# Reviewing a nanobody interface on a Planctomycetota nucleotidyltransferase domain-containing protein

The starting design is a nanobody (VHH), numbered sequentially along its chain: QVQLVESGGGLVQAGGSLRLSCAASGSSSRFYVTGWYRQAPGKQRELVAAIVGRGIPDYADSVKGRFTLSRDNAKNTVYLQMNSLKPEDTAVYYCNVDMFDEYWGQGTQVTVSS

Its target is a nucleotidyltransferase domain-containing protein from a Planctomycetota bacterium, possibly a single domain of it: MQNISSVNELLNELKERLAATYGDRLDAVVLFGSEVRGDARADSDIDLLVVLRGPMDDYGIELERSLAAVYPVALRVERRVSVKLLGRRDYEQGDSPLVREVRRTGVAA

The predicted pose of the binder on its target:
Amino acid sequence: MQNISSVNELLNELKERLAATYGDRLDAVVLFGSEVRGDARADSDIDLLVVLRGPMDDYGIELERSLAAVYPVALRVERRVSVKLLGRRDYEQGDSPLVREVRRTGVAA
Amino acid sequence: QVQLVESGGGLVQAGGSLRLSCAASGSSSRFYVTGWYRQAPGKQRELVAAIVGRGIPDYADSVKGRFTLSRDNAKNTVYLQMNSLKPEDTAVYYCNVDMFDEYWGQGTQVTVSS
Repeated sequence: MQNISSVNELLNELKERLAATYGDRLDAVVLFGSEVRGDARADSDIDLLVVLRGPMDDYGIELERSLAAVYPVALRVERRVSVKLLGRRDYEQGDSPLVREVRRTGVAA
Repeated sequence: QVQLVESGGGLVQAGGSLRLSCAASGSSSRFYVTGWYRQAPGKQRELVAAIVGRGIPDYADSVKGRFTLSRDNAKNTVYLQMNSLKPEDTAVYYCNVDMFDEYWGQGTQVTVSS
């Protein structure tokens, strides 16, 4: 399940759904972690970073919106999808472990 | 830390029914995703049903029409009603009741004999 063409198709579909949810607020969708490194096991999560512009609602509320957008795809491919959220400012300027991991392994849609 | 307890598994004849329960306890009462997964011997764990927030449950194609996910928020419990069971449904079933994948129950064995 680690065909790069298949991964790109999946990422594009996830981005389309998130764009429908967030509109102009959606800054980036980044796939990262073991799926991108090529060491993902068949049962590994699909790790996504969702980057939003402008003010964010409560983290839990924004996370629920993102999950509602992506879980139909997760069910179709029968894999877990793990979502992280950041504001654009934190993504561009931050130096957290999450940001470091995404810079090291991430593929933007 | 969330603690998950799955129950309701067992041995059943093909065509039979089982109802699984997933009760969650711990410091977090917030459930963004509630899902059921299954893992058969030698296979990967796969997602079979999920509900996000207060939305409508959704299902993998392999169980659609046969399994029904429901949620009792007052009891902090999620149920998976499994009807028309097939030998292919034999697996350990796990629930996940949080947005993070680190919270897994012990699982409950479902065995469907032909």

The nanobody lies along a helical surface. Its CDR1 residues Tyr32 and Val33 cover the target's Gly60, Leu63, Leu67 and Tyr71, while its Ala50, Val52 and Asp58 in CDR2 extend the coverage to Ala68 and Leu75. Framework Leu47 rests on the target's Tyr71, Ala74 and Leu75 and forms a backbone hydrogen bond with Glu78. The binder's Tyr37 and Asp101 meet target Arg80.

All structures and binding outcomes here are model predictions, not experimental measurements. Each variant adds binder substitutions to the reference, the best design up to that point.

## 1. V33P and G53D

This pair is predicted to bind worse, and the model cannot place it reliably. In the reference, binder Val33 touches target Leu67 and Tyr71, and binder Gly53 grazes Glu64. Proline may distort CDR1, or aspartate may repel Glu64. Neither is kept.

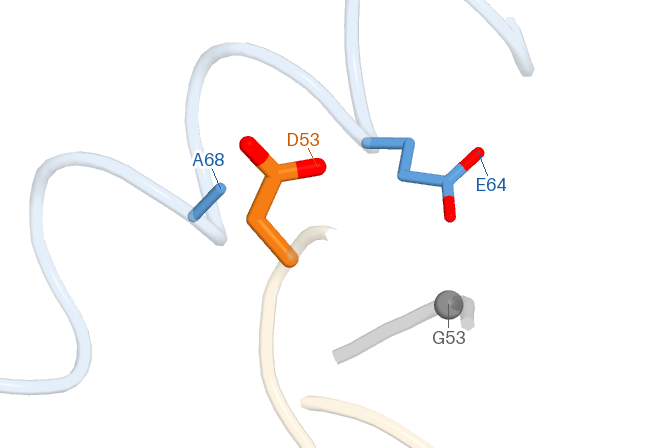
G53D near target Glu64 and Ala68, overlaid on the reference pose, with the old side chain gray, the new one orange and target residues blue. In every panel, a dashed line is a polar contact in that particular model; a bond that most other predictions lack is treated as absent in the text.

## 2. A50I and F100G

Predicted affinity is higher, and this variant becomes the reference. Binder Ile50 touches target Tyr71 and Leu75, as alanine did. In CDR3, Gly100 gives up phenylalanine's faint contacts with target Arg80 and Lys84. The contacts do not explain the gain or show which substitution supplies it.

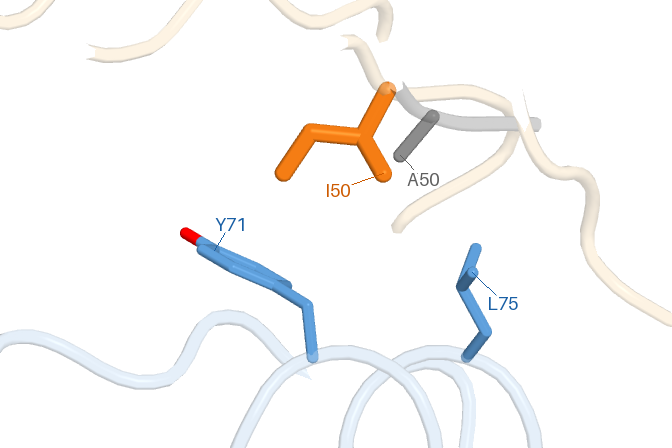
A50I beside target Tyr71 and Leu75.

## 3. Y32F and D58F

The model finds this variant far less likely to bind and gives it no dependable placement, so the reference stays. Binder Tyr32, which lay against target Gly60, Leu63 and Glu64, loses its hydroxyl. Binder Asp58, beside target Leu75, becomes a ring that may be too bulky. Either could be responsible.

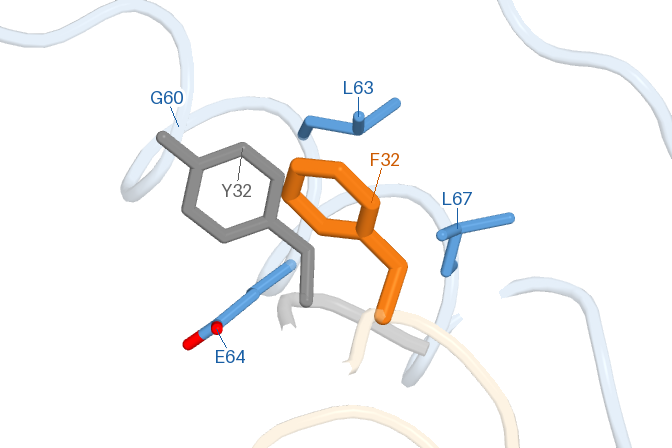
Y32F with target Gly60, Leu63, Glu64 and Leu67.

## 4. Y32R

Predicted binding is about the same. Binder Arg32 still touches target Gly60 and Glu64, loses Leu63 and adds a salt bridge to Glu64. The charge pairing may offset the lost hydrophobic contact. The reference keeps tyrosine.

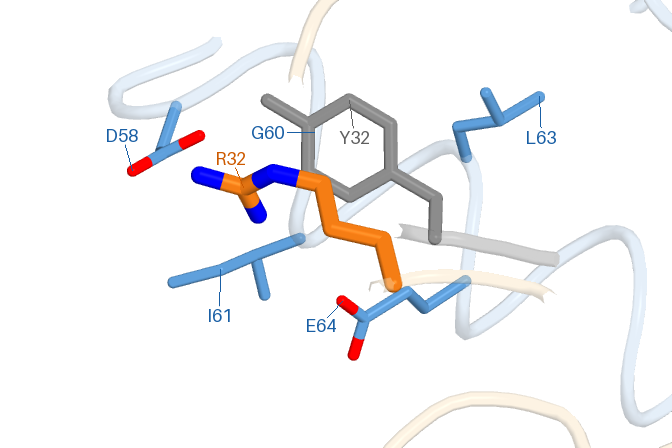
Y32R among target Asp58, Gly60, Ile61, Leu63 and Glu64.

## 5. S28T and D58G

Together these are predicted to strengthen binding, and both carry forward. Binder position 28 in CDR1 makes no lasting target contact with either side chain, and Gly58 only brushes target Leu75. Elsewhere, binder Arg45 reaches target Asp43, binder Gly100 gains a backbone hydrogen bond to Lys84, and binder Tyr32 leaves Glu64. Removing a carboxylate from beside a leucine is a plausible benefit, though it is not tested alone.

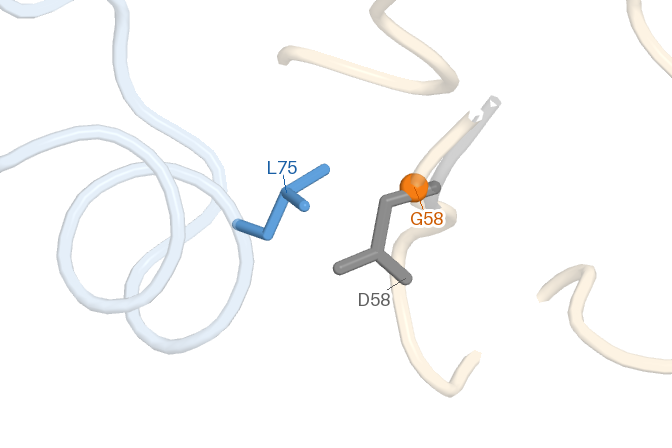
D58G next to target Leu75.

## 6. V33G and G58N

Predicted affinity hardly moves, and the reference stands. Binder Gly33 retains only a trace of valine's contact with target Leu67, while Asn58 remains marginal at target Leu75. Binder Tyr32 regains target Glu64. Binder Arg45 forms a salt bridge with target Asp45 but approaches the like-charged Arg80, which loses its bridge to binder Asp98. Gains and losses may cancel.

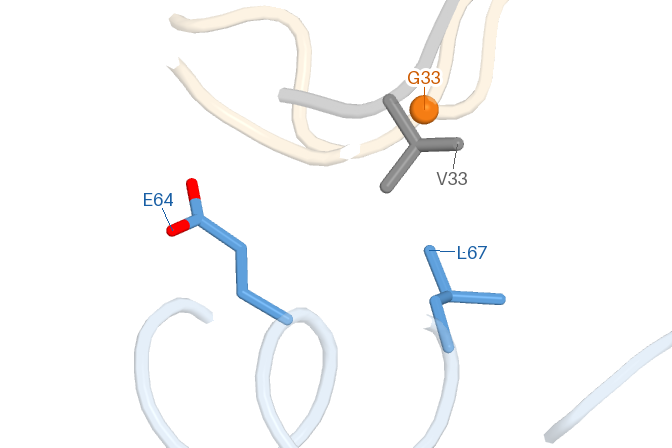
V33G with target Glu64 and Leu67.

## 7. I50A

This reversion is predicted to bind far better and becomes the reference. Binder Ala50 keeps target Tyr71 and releases Leu75. In CDR1, Tyr32 gains target Leu67 and Val33 gains Tyr71. The binder also loses contacts from Val52 to target Glu64, Gly100 to Lys84 and Trp104 to Arg80.

The smaller side chain probably lets CDR1 settle against the helix. In hindsight, variant 2 may owe its gain to F100G, although the backgrounds differ.

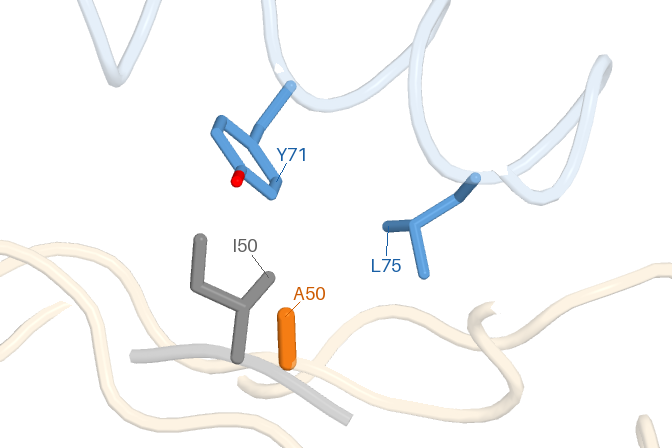
I50A beside target Tyr71 and Leu75.

## 8. V52L

The substitution is expected to hurt binding and is dropped. Binder Val52 touches target Leu67, Ala68 and Tyr71, whereas leucine loses Leu67. Framework Glu46 also loses contact with target Glu78. Both side chains are hydrophobic, so the likely problem is shape: valine is shorter and branches closer to the backbone.

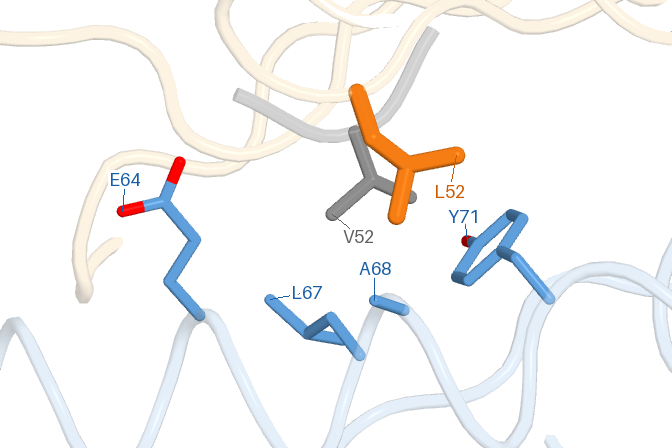
V52L with target Glu64, Leu67, Ala68 and Tyr71.

## 9. R30S

The model predicts essentially unchanged binding. Binder Arg30 in CDR1 only skims the target's Asp58, Gly60, Ile61 and Glu64, and serine makes no persistent contact. Despite the nearby acids, the positive charge seems to contribute little. Arginine stays in the reference.

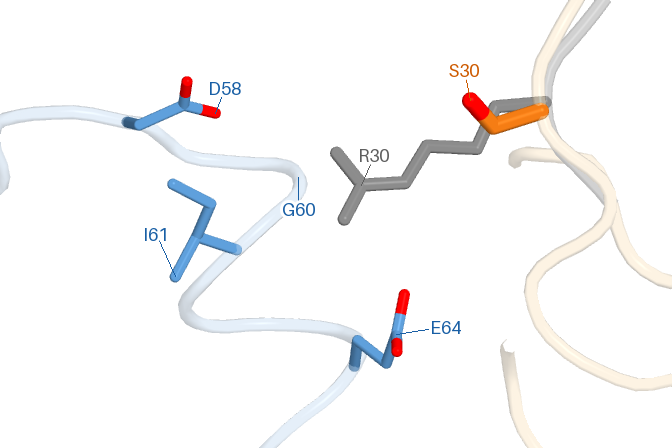
R30S near target Asp58, Gly60, Ile61 and Glu64.

## 10. R30H

This variant is about as likely to bind as the reference, by the model, and is not adopted. Binder His30 replaces arginine's glancing contacts with a hydrogen bond to target Glu64. At the interface edge, such a bond may be worth little more than the bonds to water it replaces.

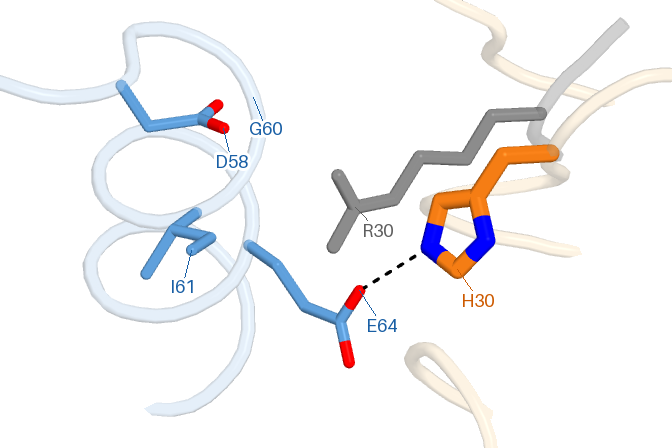
R30H near target Asp58, Gly60, Ile61 and Glu64.

## 11. V52M

Predicted affinity is lower, so valine stays. Binder Met52 keeps target Tyr71 but loses Leu67 and Ala68, and binder Glu46 again parts from Glu78. Binder Tyr32 gains target Glu64, and new hydrogen bonds join binder Tyr37 to Tyr71 and binder Arg45 to the Asp43 backbone. These apparently cannot make up for valine's compact fit.

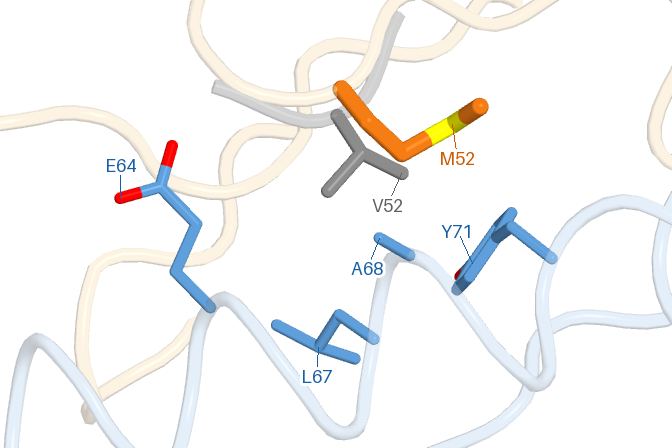
V52M with target Glu64, Leu67, Ala68 and Tyr71.

## 12. A50P and E102T

The pair is predicted to weaken binding greatly and is discarded. Its position on the target is uncertain. In the reference, binder Ala50 touches target Tyr71, and CDR3 Glu102 forms a salt bridge with target Arg80 while lying near the like-charged Asp45. Threonine cannot make that bridge, and proline may disturb the backbone at position 50.

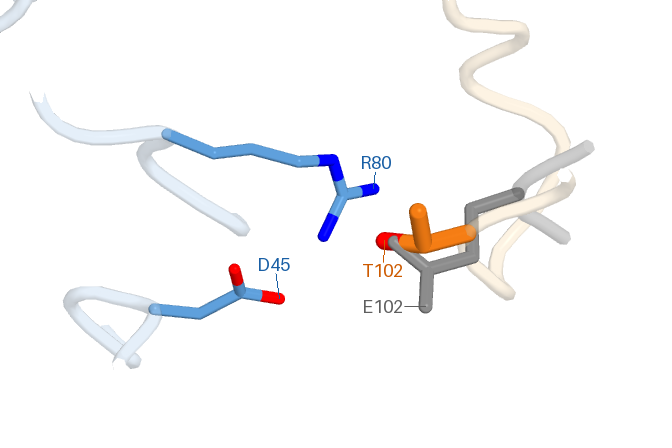
E102T near target Asp45 and Arg80, overlaid on the reference pose.

## 13. G53F

This variant is less likely to bind, by the model, and is not retained. Binder Phe53 presses against target Glu64, which glycine only grazed, and neighboring binder Arg54 gains a salt bridge to it. Added contacts do not explain the decline. CDR2 may need glycine's backbone freedom, which would also fit variant 1.

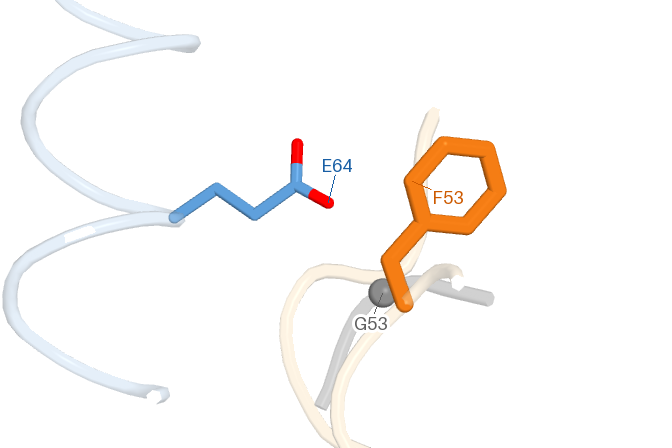
G53F against target Glu64.

## 14. D98K and E102I

Predicted affinity falls sharply, no reliable complex emerges, and the reference is unchanged. Binder Asp98 and Glu102 in CDR3 both formed salt bridges with target Arg80. The substitutions remove both acids and introduce a lysine that could repel the arginine. This suggests that the acidic pair matters, without separating their contributions.

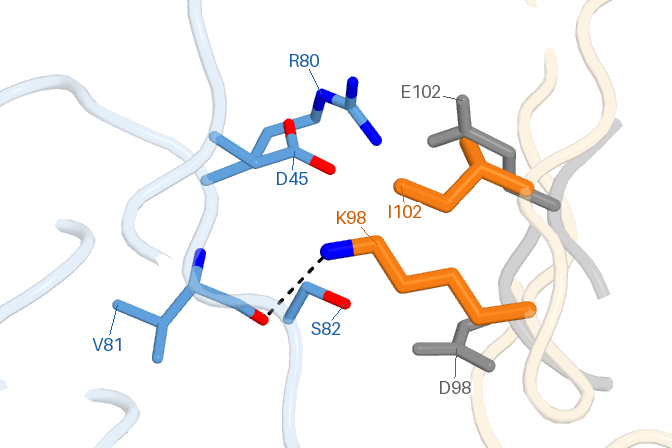
D98K and E102I with target Asp45, Arg80, Val81 and Ser82.

## 15. A50G and E102W

These substitutions are expected to hurt binding, and neither carries forward. Binder Gly50 makes only faint contact with target Tyr71 and Leu75, and binder Tyr32 loses Leu67. Binder Trp102 lies against target Arg80 and Ser82 but cannot form glutamate's salt bridge. Arg80 also loses its bonds to binder Asn96 and Asp98. Both the hydrophobic patch and the polar network loosen, so either substitution may contribute.

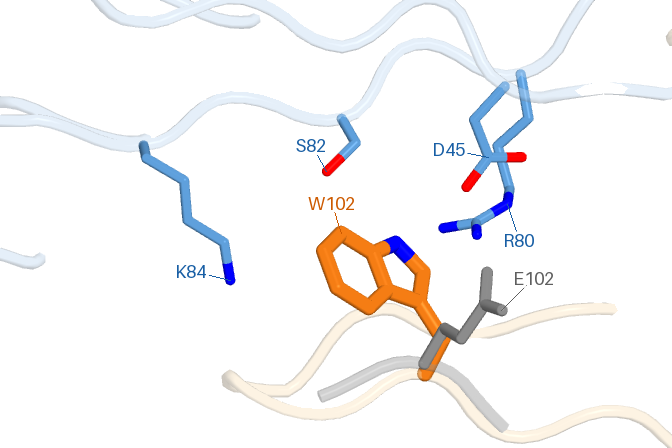
E102W with target Asp45, Arg80, Ser82 and Lys84.

## 16. R54K and G100P

Predicted binding stays roughly level, and the reference is retained. Binder Lys54 preserves arginine's charge and slight contact with target Glu64. Binder Pro100 brushes target Leu63, where glycine brushed Lys84. Binder Tyr32 gains Glu64, while binder Asn96 loses its hydrogen bond to Arg80. Both substituted positions appear peripheral.

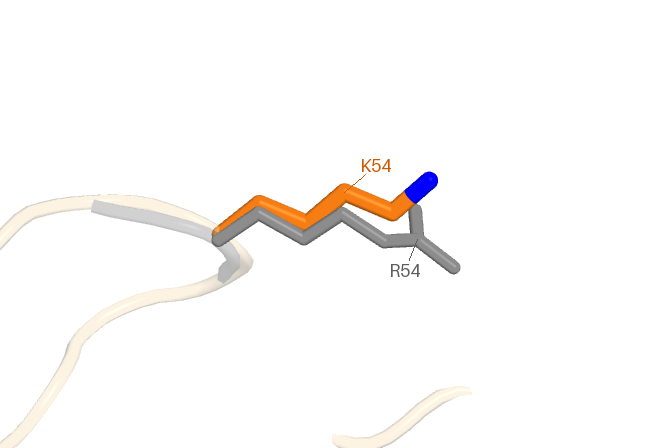
R54K, with no target residue close enough to be drawn.

## 17. P57R and G58F

The variant is predicted to bind much worse, with no trustworthy placement, and is set aside. Binder Pro57 has no lasting target contact but may shape CDR2, and Gly58 sits just within reach of target Leu75. Phenylalanine at binder position 58 also accompanied the large decline in variant 3. Crowding is therefore a reasonable suspicion, though neither variant isolates it.

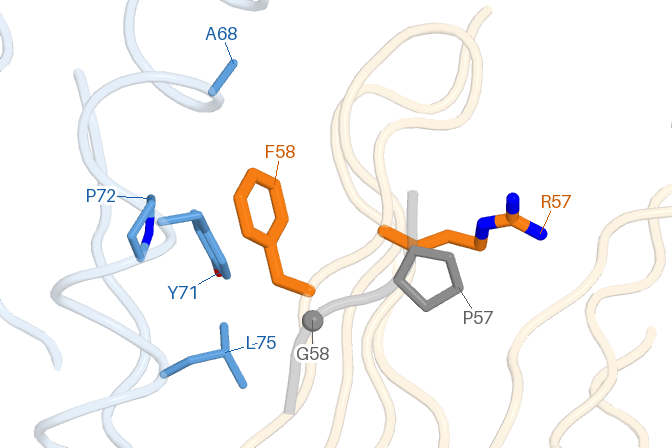
P57R and G58F with target Ala68, Tyr71, Pro72 and Leu75.

## What this target wants from a binder

The best design is variant 7, which differs from the start by S28T, D58G and F100G: QVQLVESGGGLVQAGGSLRLSCAASGSTSRFYVTGWYRQAPGKQRELVAAIVGRGIPGYADSVKGRFTLSRDNAKNTVYLQMNSLKPEDTAVYYCNVDMGDEYWGQGTQVTVSS

It is predicted to bind far better than the starting design, and the model is confident in its interface.

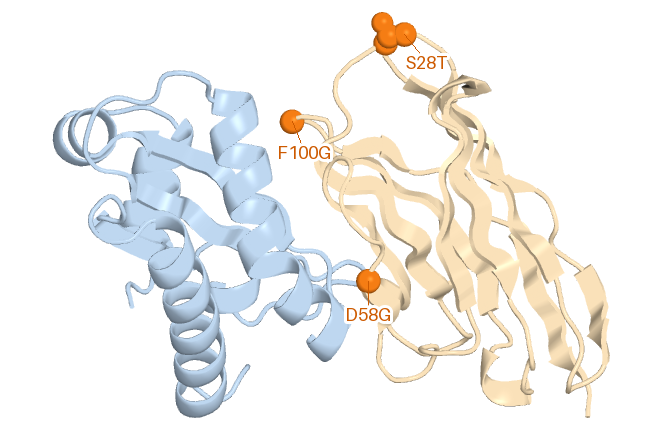
The final complex, with the target pale blue, the binder pale orange and side chains that differ from the start as orange spheres.

The predictions favor compact hydrophobic side chains against the target's Leu67, Ala68 and Tyr71. Binder position 50 does much better with alanine than isoleucine, and position 52 prefers valine to leucine or methionine. Binder Tyr32 and Val33 extend this patch, although Arg32 is tolerated, as is Gly33 alongside Asn58. Framework Leu47 spans target Tyr71, Ala74, Leu75, Glu78 and Arg79, but is never varied.

Around target Arg80, the predictions favor keeping the binder's acidic Asp98 and Glu102, supported by Asn96 and Tyr37. Every variant that replaces Glu102 fares worse, though each carries another substitution. Binder positions 30, 54 and 100 appear more permissive.

The modelled results argue against lengthening binder position 52 or replacing Gly53. With less certainty, they also discourage a large ring at 58 and proline at 33 or 50. Added contacts alone do not raise predicted affinity here, and close fit to the helix appears to matter more.